The target is nucleoid-associated protein B0537_01185 from Eubacteriales: MFGSLGGMLAQVQNMQESLKEVEVTVAVAEGAVTVTMNGAQNLVAVNIAPELIQGDIEHLEDVVMAGIKLAQQESRTKVQEEVAKLTGINVNNFMNMFNS

The starting binder is a nanobody, numbered sequentially along its chain: EVQLVESGGGLVQPGGSLRLSCAASGFSSGSLNYIGWVRRAPGKGEELVAYILTQFEVTDYADSVKGRFTISADISKNTAYLQMNSLRVEDTAVYYCAKIDVDEDGISKHWGQGTLVTVSS

Structure prediction before any mutation:
Amino acid sequence: MFGSLGGMLAQVQNMQESLKEVEVTVAVAEGAVTVTMNGAQNLVAVNIAPELIQGDIEHLEDVVMAGIKLAQQESRTKVQEEVAKLTGINVNNFMNMFNS
Amino acid sequence: EVQLVESGGGLVQPGGSLRLSCAASGFSSGSLNYIGWVRRAPGKGEELVAYILTQFEVTDYADSVKGRFTISADISKNTAYLQMNSLRVEDTAVYYCAKIDVDEDGISKHWGQGTLVTVSS
């Protein structure tokens, strides 16, 4: 009903102001580490299984780094997908905006 | 009225790097600002290389440059950048900055005048 340009713009601006409310959670090492990151790229939570803490510390560090890296990727993808849904603008149709 | 000025083009050998800049003369508050880099190779049409939605830092790239080029923006300076690494002869083109502004009244479109990038031995 209110799919006007102004309505879309307001929805995108609301999302920009609320990026930290967009969250993703990823799991690595079969769930032994989970990482939650928000749309503003802030790390929200890291959970580590106790069994992993008892092991080799270099392995723990590698798994945690892998989890953070995956969370960064998934967070960026999530934000990109949501903005593209609202605006309809992506790399494939950007040039179409210039055709009169 | 928005004006766009590109800089940073030049001659570079294959495998080299260049950083292009697009300085905008002004941004409208309350609008969405997309900045893209479009290139035109000799005898070829226009290709969108990359774009950024500056408010979200949402980016995307043409498959031909993914992994080699990085677009970024510094909103405080009204400037967008294209870092071009691992340049190839086929990247030779005039590179144009393009800006799309979306507000309640419509969509505004702006082009720069271009900066030449030549990749040659």
């Amino acid at each position: 009903m209110f799919g006007s340009l102004g309505g879309m713009l307001a929805q995108v601006q609301n999302m920009q102001e609320s990026l930290k409310e967009v969250e993703v959670t990823v799991a690595v090492a079969e769930g032994a580490v989970t990482v939650t990151m928000n749309g503003a790229q802030n790390l929200v939570a890291v959970n580590i299984a106790p069994e992993l803490i008892q092991g080799d510390i270099e392995h723990l560090e590698d798994v945690v780094m892998a989890g953070i890296k995956l969370a960064q990727q998934e967070s960026r993808t999530k934000v990109q997908e949501e903005v593209a849904k609202l605006t309809g603008i992506n790399v494939n149709n950007f040039m179409n905006m210039f055709n009169s | 009225e928005v004006q766009l000025v590109e800089s940073g083009g030049g001659l570079v050998q294959p495998g080299g790097s260049l950083r292009l800049s697009c300085a905008a003369s002004g941004f409208s508050s309350g609008s969405l600002n997309y900045i893209g880099w479009v290139r035109r190779a000799p005898g070829k049409g226009e290709e969108l290389v990359a774009y950024i939605l500056t408010q979200f830092e949402v980016t995307d790239y043409a498959d031909s440059v993914k992994g080699r080029f990085t677009i970024s923006a510094d909103i405080s300076k009204n400037t967008a950048y294209l870092q071009m690494n691992s340049l190839r002869v086929e990247d030779t083109a005039v590179y144009y900055c393009a800006k799309i502004d979306v507000d309640e009244d419509g969509i505004s479109k702006h082009w720069g005048q271009g900066t030449l990038v030549t990749v040659s031995s």

All structures and binding effects described here are computed, and none is measured.

## Round 1

What follows from V to I at position 102, in the binder's CDR3?

The variant outperforms the start in silico and becomes the parent sequence, the base for further swaps. Valine only grazes target L5, M8 and L9, while isoleucine also brushes I89. Binder L32 gains target M8, and binder F56 loses target M15. The extra carbon may suit this hydrophobic patch, though contact stays light.

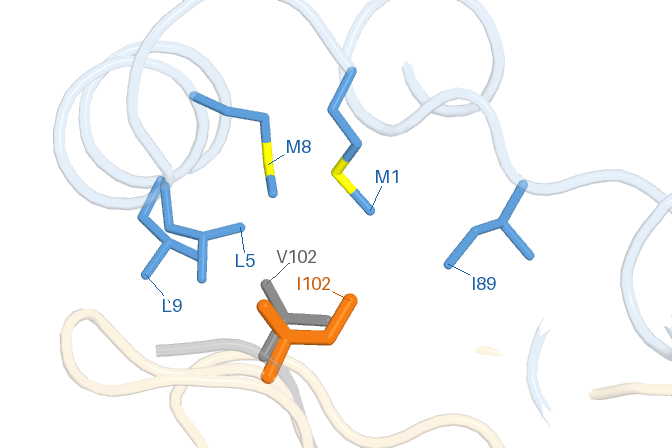
V to I at position 102, with the old side chain gray, the new one orange and target M1, L5, M8, L9 and I89 blue. These views use one predicted model apiece and draw its polar contacts as dashes; the text goes by what most predictions agree on, which may be fewer bonds.

## Round 2

How does Y to F at position 34, in CDR1, fare?

It is expected to reduce affinity and is dropped. The ring still packs against target I89 and F94, but removing the hydroxyl ends a hydrogen bond to target T87. In this parent sequence, apparently nothing compensates.

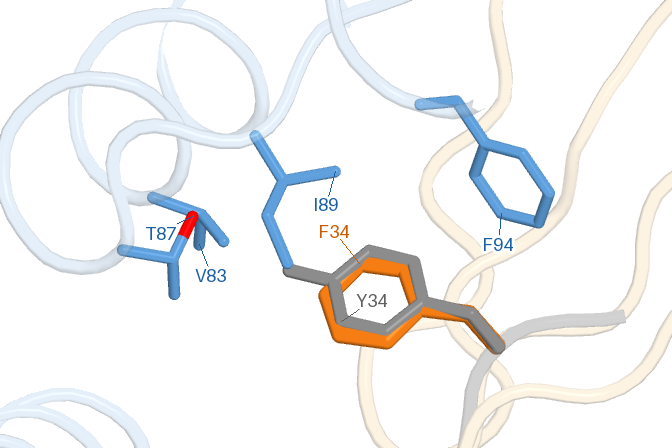
Y to F at position 34, with target V83, T87, I89 and F94.

## Round 3

What about Y to V at position 51 in CDR2, with I to V at position 100 in CDR3?

The pair underperforms in silico and is discarded. Binder V51 keeps target V91 and F94 but trades N90 for I89, while binder V100 keeps target F94 and F98 but loses M97. Hydrogen bonds to target T87 and Q16 disappear elsewhere. The smaller side chains may loosen the fit, though neither can be blamed alone.

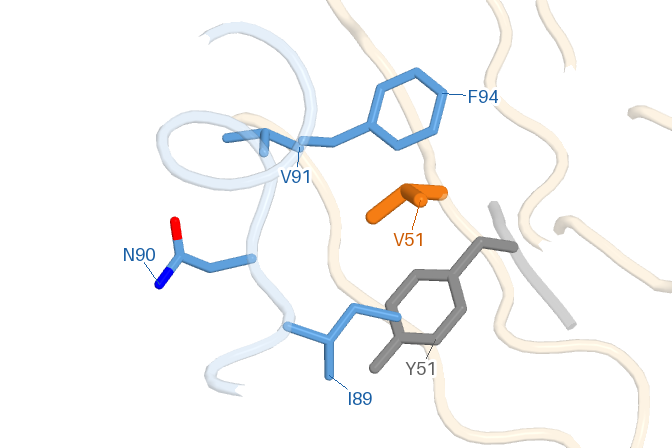
Y to V at position 51, with target I89, N90, V91 and F94.

## Round 4

What happens when Y to V at position 34 accompanies K to S at position 109, in CDR3?

Predicted affinity falls sharply, so the parent sequence stands. Binder Y34 and K109 hydrogen-bond to target T87 and the M97 backbone, respectively, and both cover hydrophobic residues. Shorter replacements might fall out of reach, but the variant cannot be placed reliably on the target.

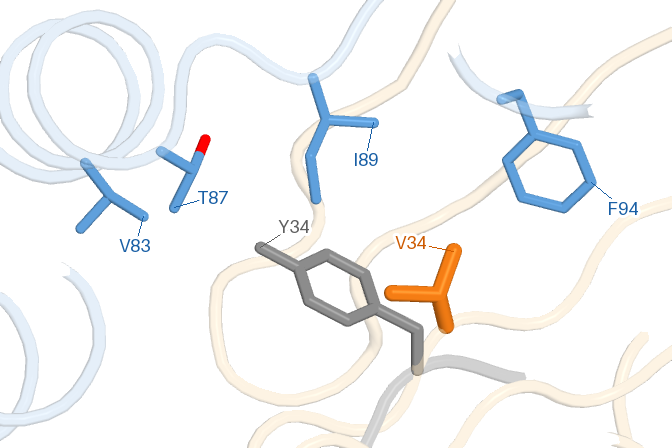
Y to V at position 34, beside target V83, T87, I89 and F94.

## Round 5

What does K to I at position 109 do by itself?

It underperforms by a wide margin in silico and is dropped, with no dependable bound structure. Lysine lies against target M97 and F98 and donates a hydrogen bond to the M97 backbone. Isoleucine lacks both its reach and its donor group, suggesting that hydrophobicity alone is insufficient here.

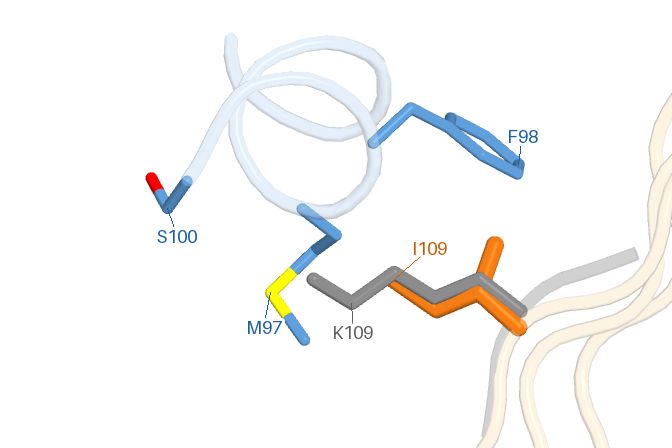
K to I at position 109, with target M97, F98 and S100.

## Round 6

How does the binder respond to S to I at position 31, in CDR1, plus Y to R at position 51?

These swaps are expected to reduce affinity greatly, and neither is kept. Binder S31 rests against target L9, and binder Y51 against target N90, V91 and F94. The new contacts are too uncertain to describe. Placing a charge beside nonpolar residues could be costly, but so could the added bulk at position 31.

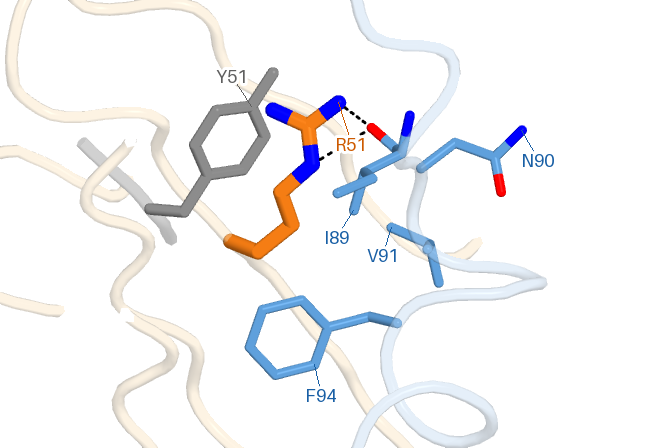
Y to R at position 51, beside target I89, N90, V91 and F94.

## Round 7

What is the effect of S to F at position 29, in CDR1?

In silico, the variant underperforms badly and is set aside. Serine has no consistent contact with the target, and phenylalanine leaves the binding arrangement unresolved. Contacts do not explain the result, although a large ring might disturb the loop.

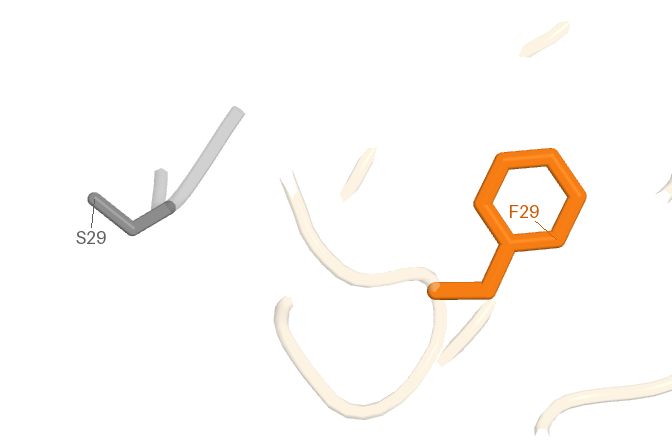
S to F at position 29, overlaid on the earlier design's pose, with no target residue near enough to draw.

## Round 8

What comes of combining Y to F at position 34 with I to A at position 100?

The combination is expected to enhance affinity, and both swaps enter the parent sequence. Binder F34 gives up the hydrogen bond to target T87 but adds M97 to its packing against I89 and F94. Binder A100 releases target F94 and retains M97 and F98.

Elsewhere, binder Y51 gains a hydrogen bond to the target I89 backbone, and binder E57 a backbone hydrogen bond with target Q80, while some contacts with target V91, Q16 and L19 lapse. Since F34 alone underperforms in round 2, alanine may make room for the ring to settle differently. Alanine is not tested alone, so this remains an inference.

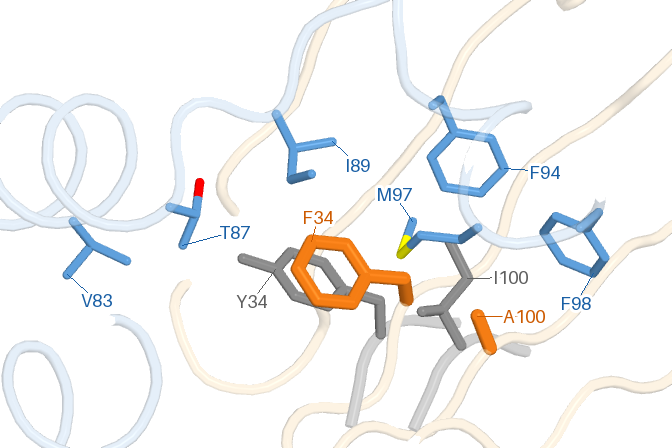
Y to F at position 34 and I to A at position 100, with target T87, I89, F94, M97 and F98.

## Round 9

How does F to M at position 34 compare with the parent sequence?

It underperforms in silico, so phenylalanine stays. Methionine keeps target I89 and M97 but loses F94, and binder Y51 loses its hydrogen bond to target I89. Although binder K109 gains a bond to the target F98 backbone, a flexible chain seems a poor substitute for the flat ring.

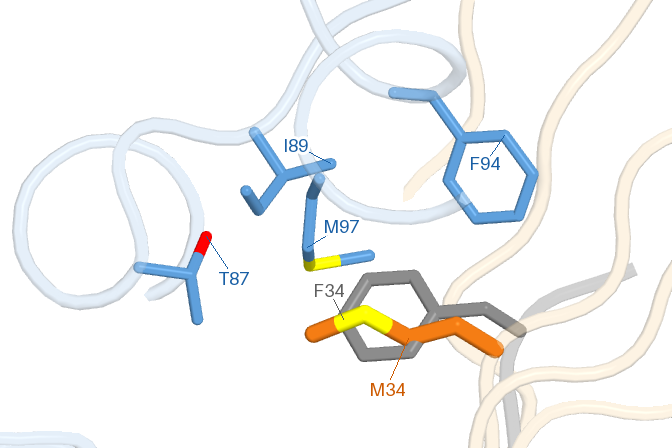
F to M at position 34, with target T87, I89, F94 and M97.

## Round 10

What does D to W at position 103, in CDR3, bring?

Predicted affinity is about unchanged, and aspartate remains. Either residue merely skims target L9. Binder F34 gains target M8, while binder E57 loses its bond with target Q80. Position 103 probably lies too near the edge for tryptophan to bury much surface.

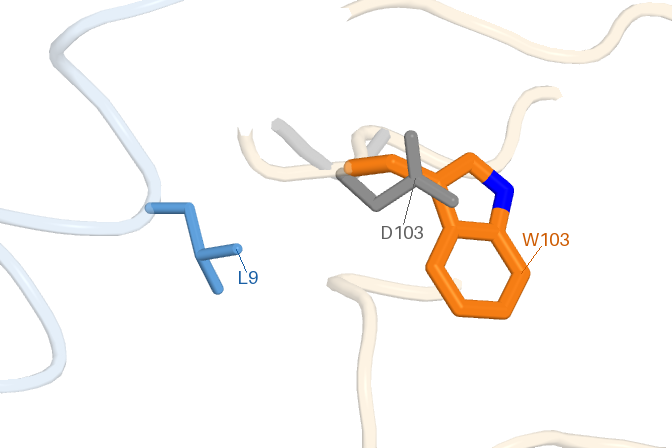
D to W at position 103, near target L9.

## Round 11

What results from I to T at position 107, also in CDR3?

The variant roughly matches the parent sequence in silico and is not adopted. Isoleucine packs against target L5 and M97, which the smaller, more polar threonine hardly reaches. That packing appears to contribute little.

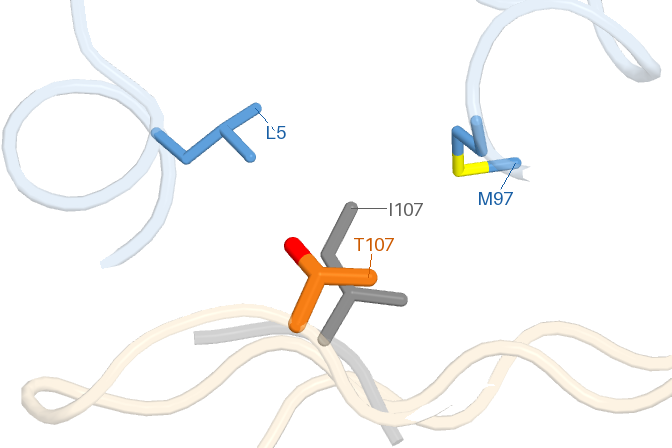
I to T at position 107, with target L5 and M97.

## Round 12

How does Q to K at position 55, in CDR2, turn out?

It is expected to enhance affinity and joins the parent sequence. Glutamine has no lasting contact at this stage, whereas lysine hydrogen-bonds to target Q16. Binder F34 also gains target M8, and binder F56 exchanges target V12 for L19. Lysine's longer reach plausibly brings a donor to this polar spot on the target helix.

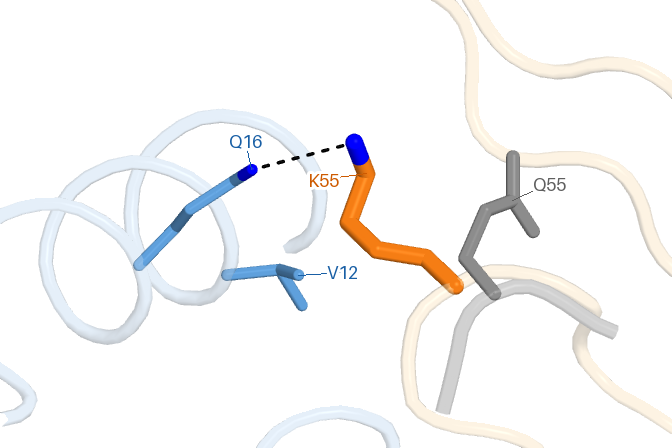
Q to K at position 55, with target V12 and Q16.

## Round 13

What follows from I to V at position 35, in CDR1?

The two designs perform about equally in silico, and isoleucine is retained. Both residues have only glancing contact with target F94, so trimming a carbon probably leaves the interface much as it is.

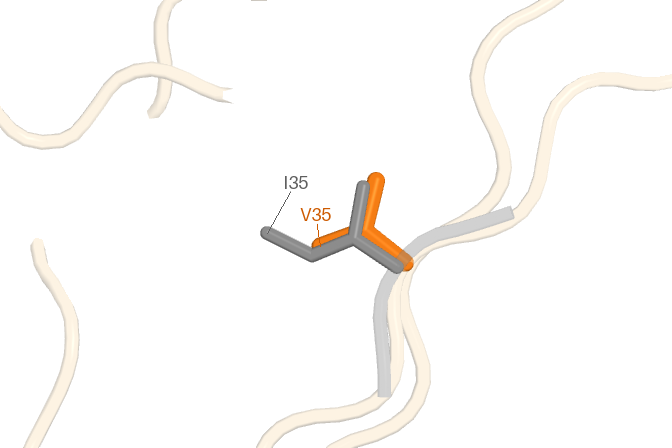
I to V at position 35, with no target residue close enough to show.

## Round 14

What happens with F to Y at position 34 and E to T at position 104, in CDR3?

Together they are expected to reduce affinity, and both are dropped. Tyrosine regains the hydrogen bond to target T87 but loses M8, while binder Y51 loses its hold on target I89. Position 104 stays peripheral, brushing target L5 and G6 as well as L9. The hydroxyl may fit less well now that position 100 is alanine, but the swaps' effects cannot be separated.

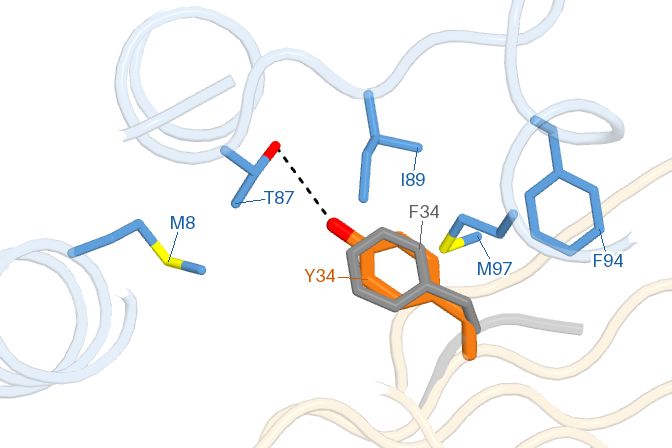
F to Y at position 34, with target M8, T87, I89, F94 and M97.

## Round 15

How does F to M at position 34 fare with binder K55 in place?

It underperforms heavily in silico and is discarded. Methionine holds target I89 and F94 but loses M8, T87 and M97, and the bond from binder K55 to target Q16 disappears. The ring's breadth seems useful for bridging residues from distant parts of the target chain.

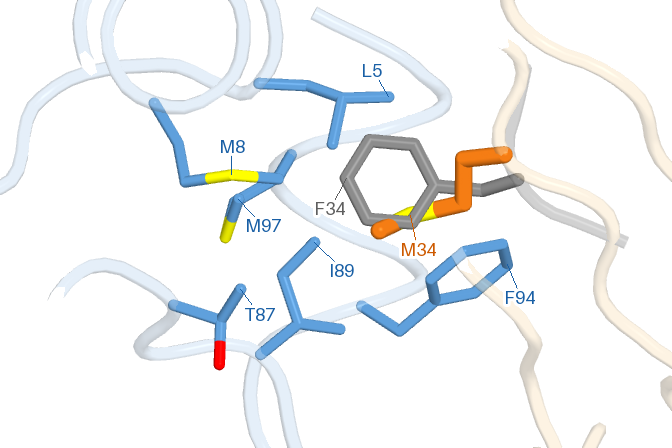
F to M at position 34, among target L5, M8, T87, I89, F94 and M97.

## Round 16

What about Y to L at position 51, together with I to V at position 107?

The pair is expected to reduce affinity, leaving the parent sequence unchanged. Leucine gains target V91 and F98 but loses N90 and the hydrogen bond to the I89 backbone. Valine draws back from target L5 and M97. Because position 107 tolerates threonine, losing tyrosine is the likelier cause, though it is not isolated.

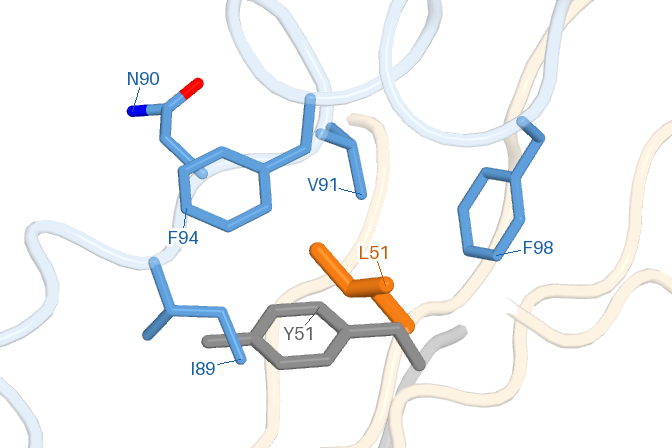
Y to L at position 51, with target I89, N90, V91, F94 and F98.

## Round 17

What do Y to Q at position 51 and V to I at position 58 do in CDR2?

The variant underperforms severely in silico and is dropped, yielding no trustworthy complex. In the parent sequence, Y51 engages target I89, N90 and F94, and V58 nestles against target Q80, V83 and A84. Glutamine lacks the aromatic surface, and isoleucine might crowd the helix, so either could contribute.

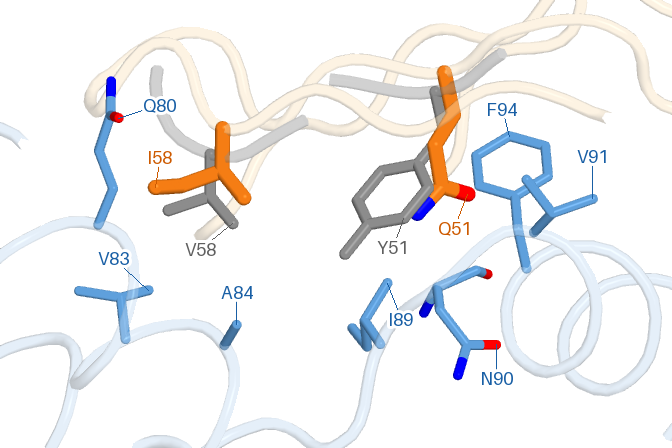
Y to Q at position 51 and V to I at position 58, with target Q80, V83, A84, I89, N90 and F94.

## Round 18

How does the binder respond to E to W at position 57, in CDR2?

A large reduction in affinity is expected, so glutamate stays. This position's backbone hydrogen bond with target Q80 survives, but that of neighbouring binder F56 is lost. Binder F34 also loses target M8, and binder L48 loses target M95. The bulky ring, or the missing charge, may shift how the nanobody sits.

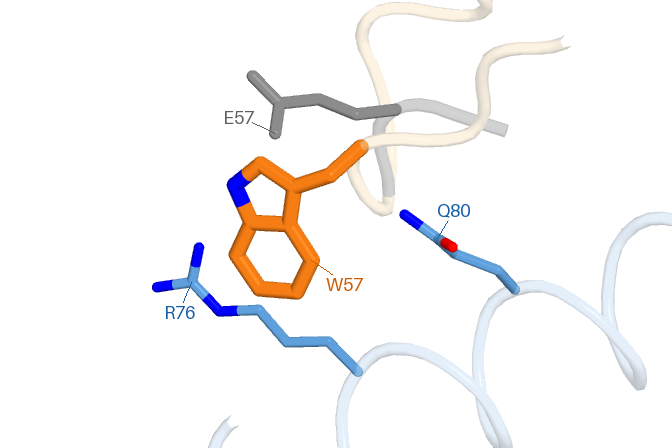
E to W at position 57, with target R76 and Q80.

## Round 19

What is the effect of K to F at position 99, in CDR3?

It underperforms greatly in silico and is not kept. Both residues scarcely reach target F98, yet binder K55 loses its bond to target Q16. Local contacts do not explain so large a drop, which may reflect a change in loop shape.

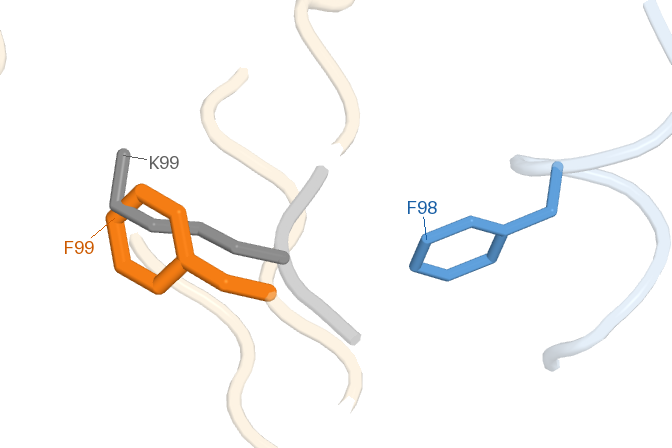
K to F at position 99, near target F98.

## The resulting design

The best design is the parent sequence from round 12: EVQLVESGGGLVQPGGSLRLSCAASGFSSGSLNFIGWVRRAPGKGEELVAYILTKFEVTDYADSVKGRFTISADISKNTAYLQMNSLRVEDTAVYYCAKADIDEDGISKHWGQGTLVTVSS

It carries Y to F at position 34, Q to K at position 55, I to A at position 100 and V to I at position 102. It far outperforms the start in silico, and its interface is predicted with moderate confidence.

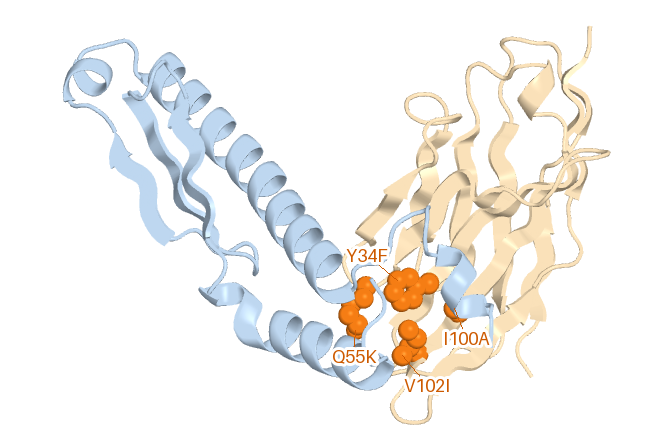
The whole final complex, with the target pale blue, the binder pale orange and side chains that differ from the start as orange spheres.

## What the target wants

The predictions favor broad hydrophobic coverage of target I89, V91, F94, M95, M97 and F98. Binder F34, paired with a small alanine at 100, is central, alongside Y51, which offers both a ring and a hydrogen bond. Lysine is favored at 55 to reach target Q16 and at 109 beside target F98, as is isoleucine at 102 near target L5.

In the model, binder V38, L48, A98 and W111 complete the main patch, while binder L32, F56 and V58 cover the target helices. None of these is varied alone, so their side-chain preferences remain open.

The predictions argue against methionine at binder position 34, isoleucine at 109, and large aromatics at 29, 57 or 99. Every variant that replaces Y51 also underperforms, always alongside another swap. The swaps tried singly at 35, 103 and 107 make little predicted difference.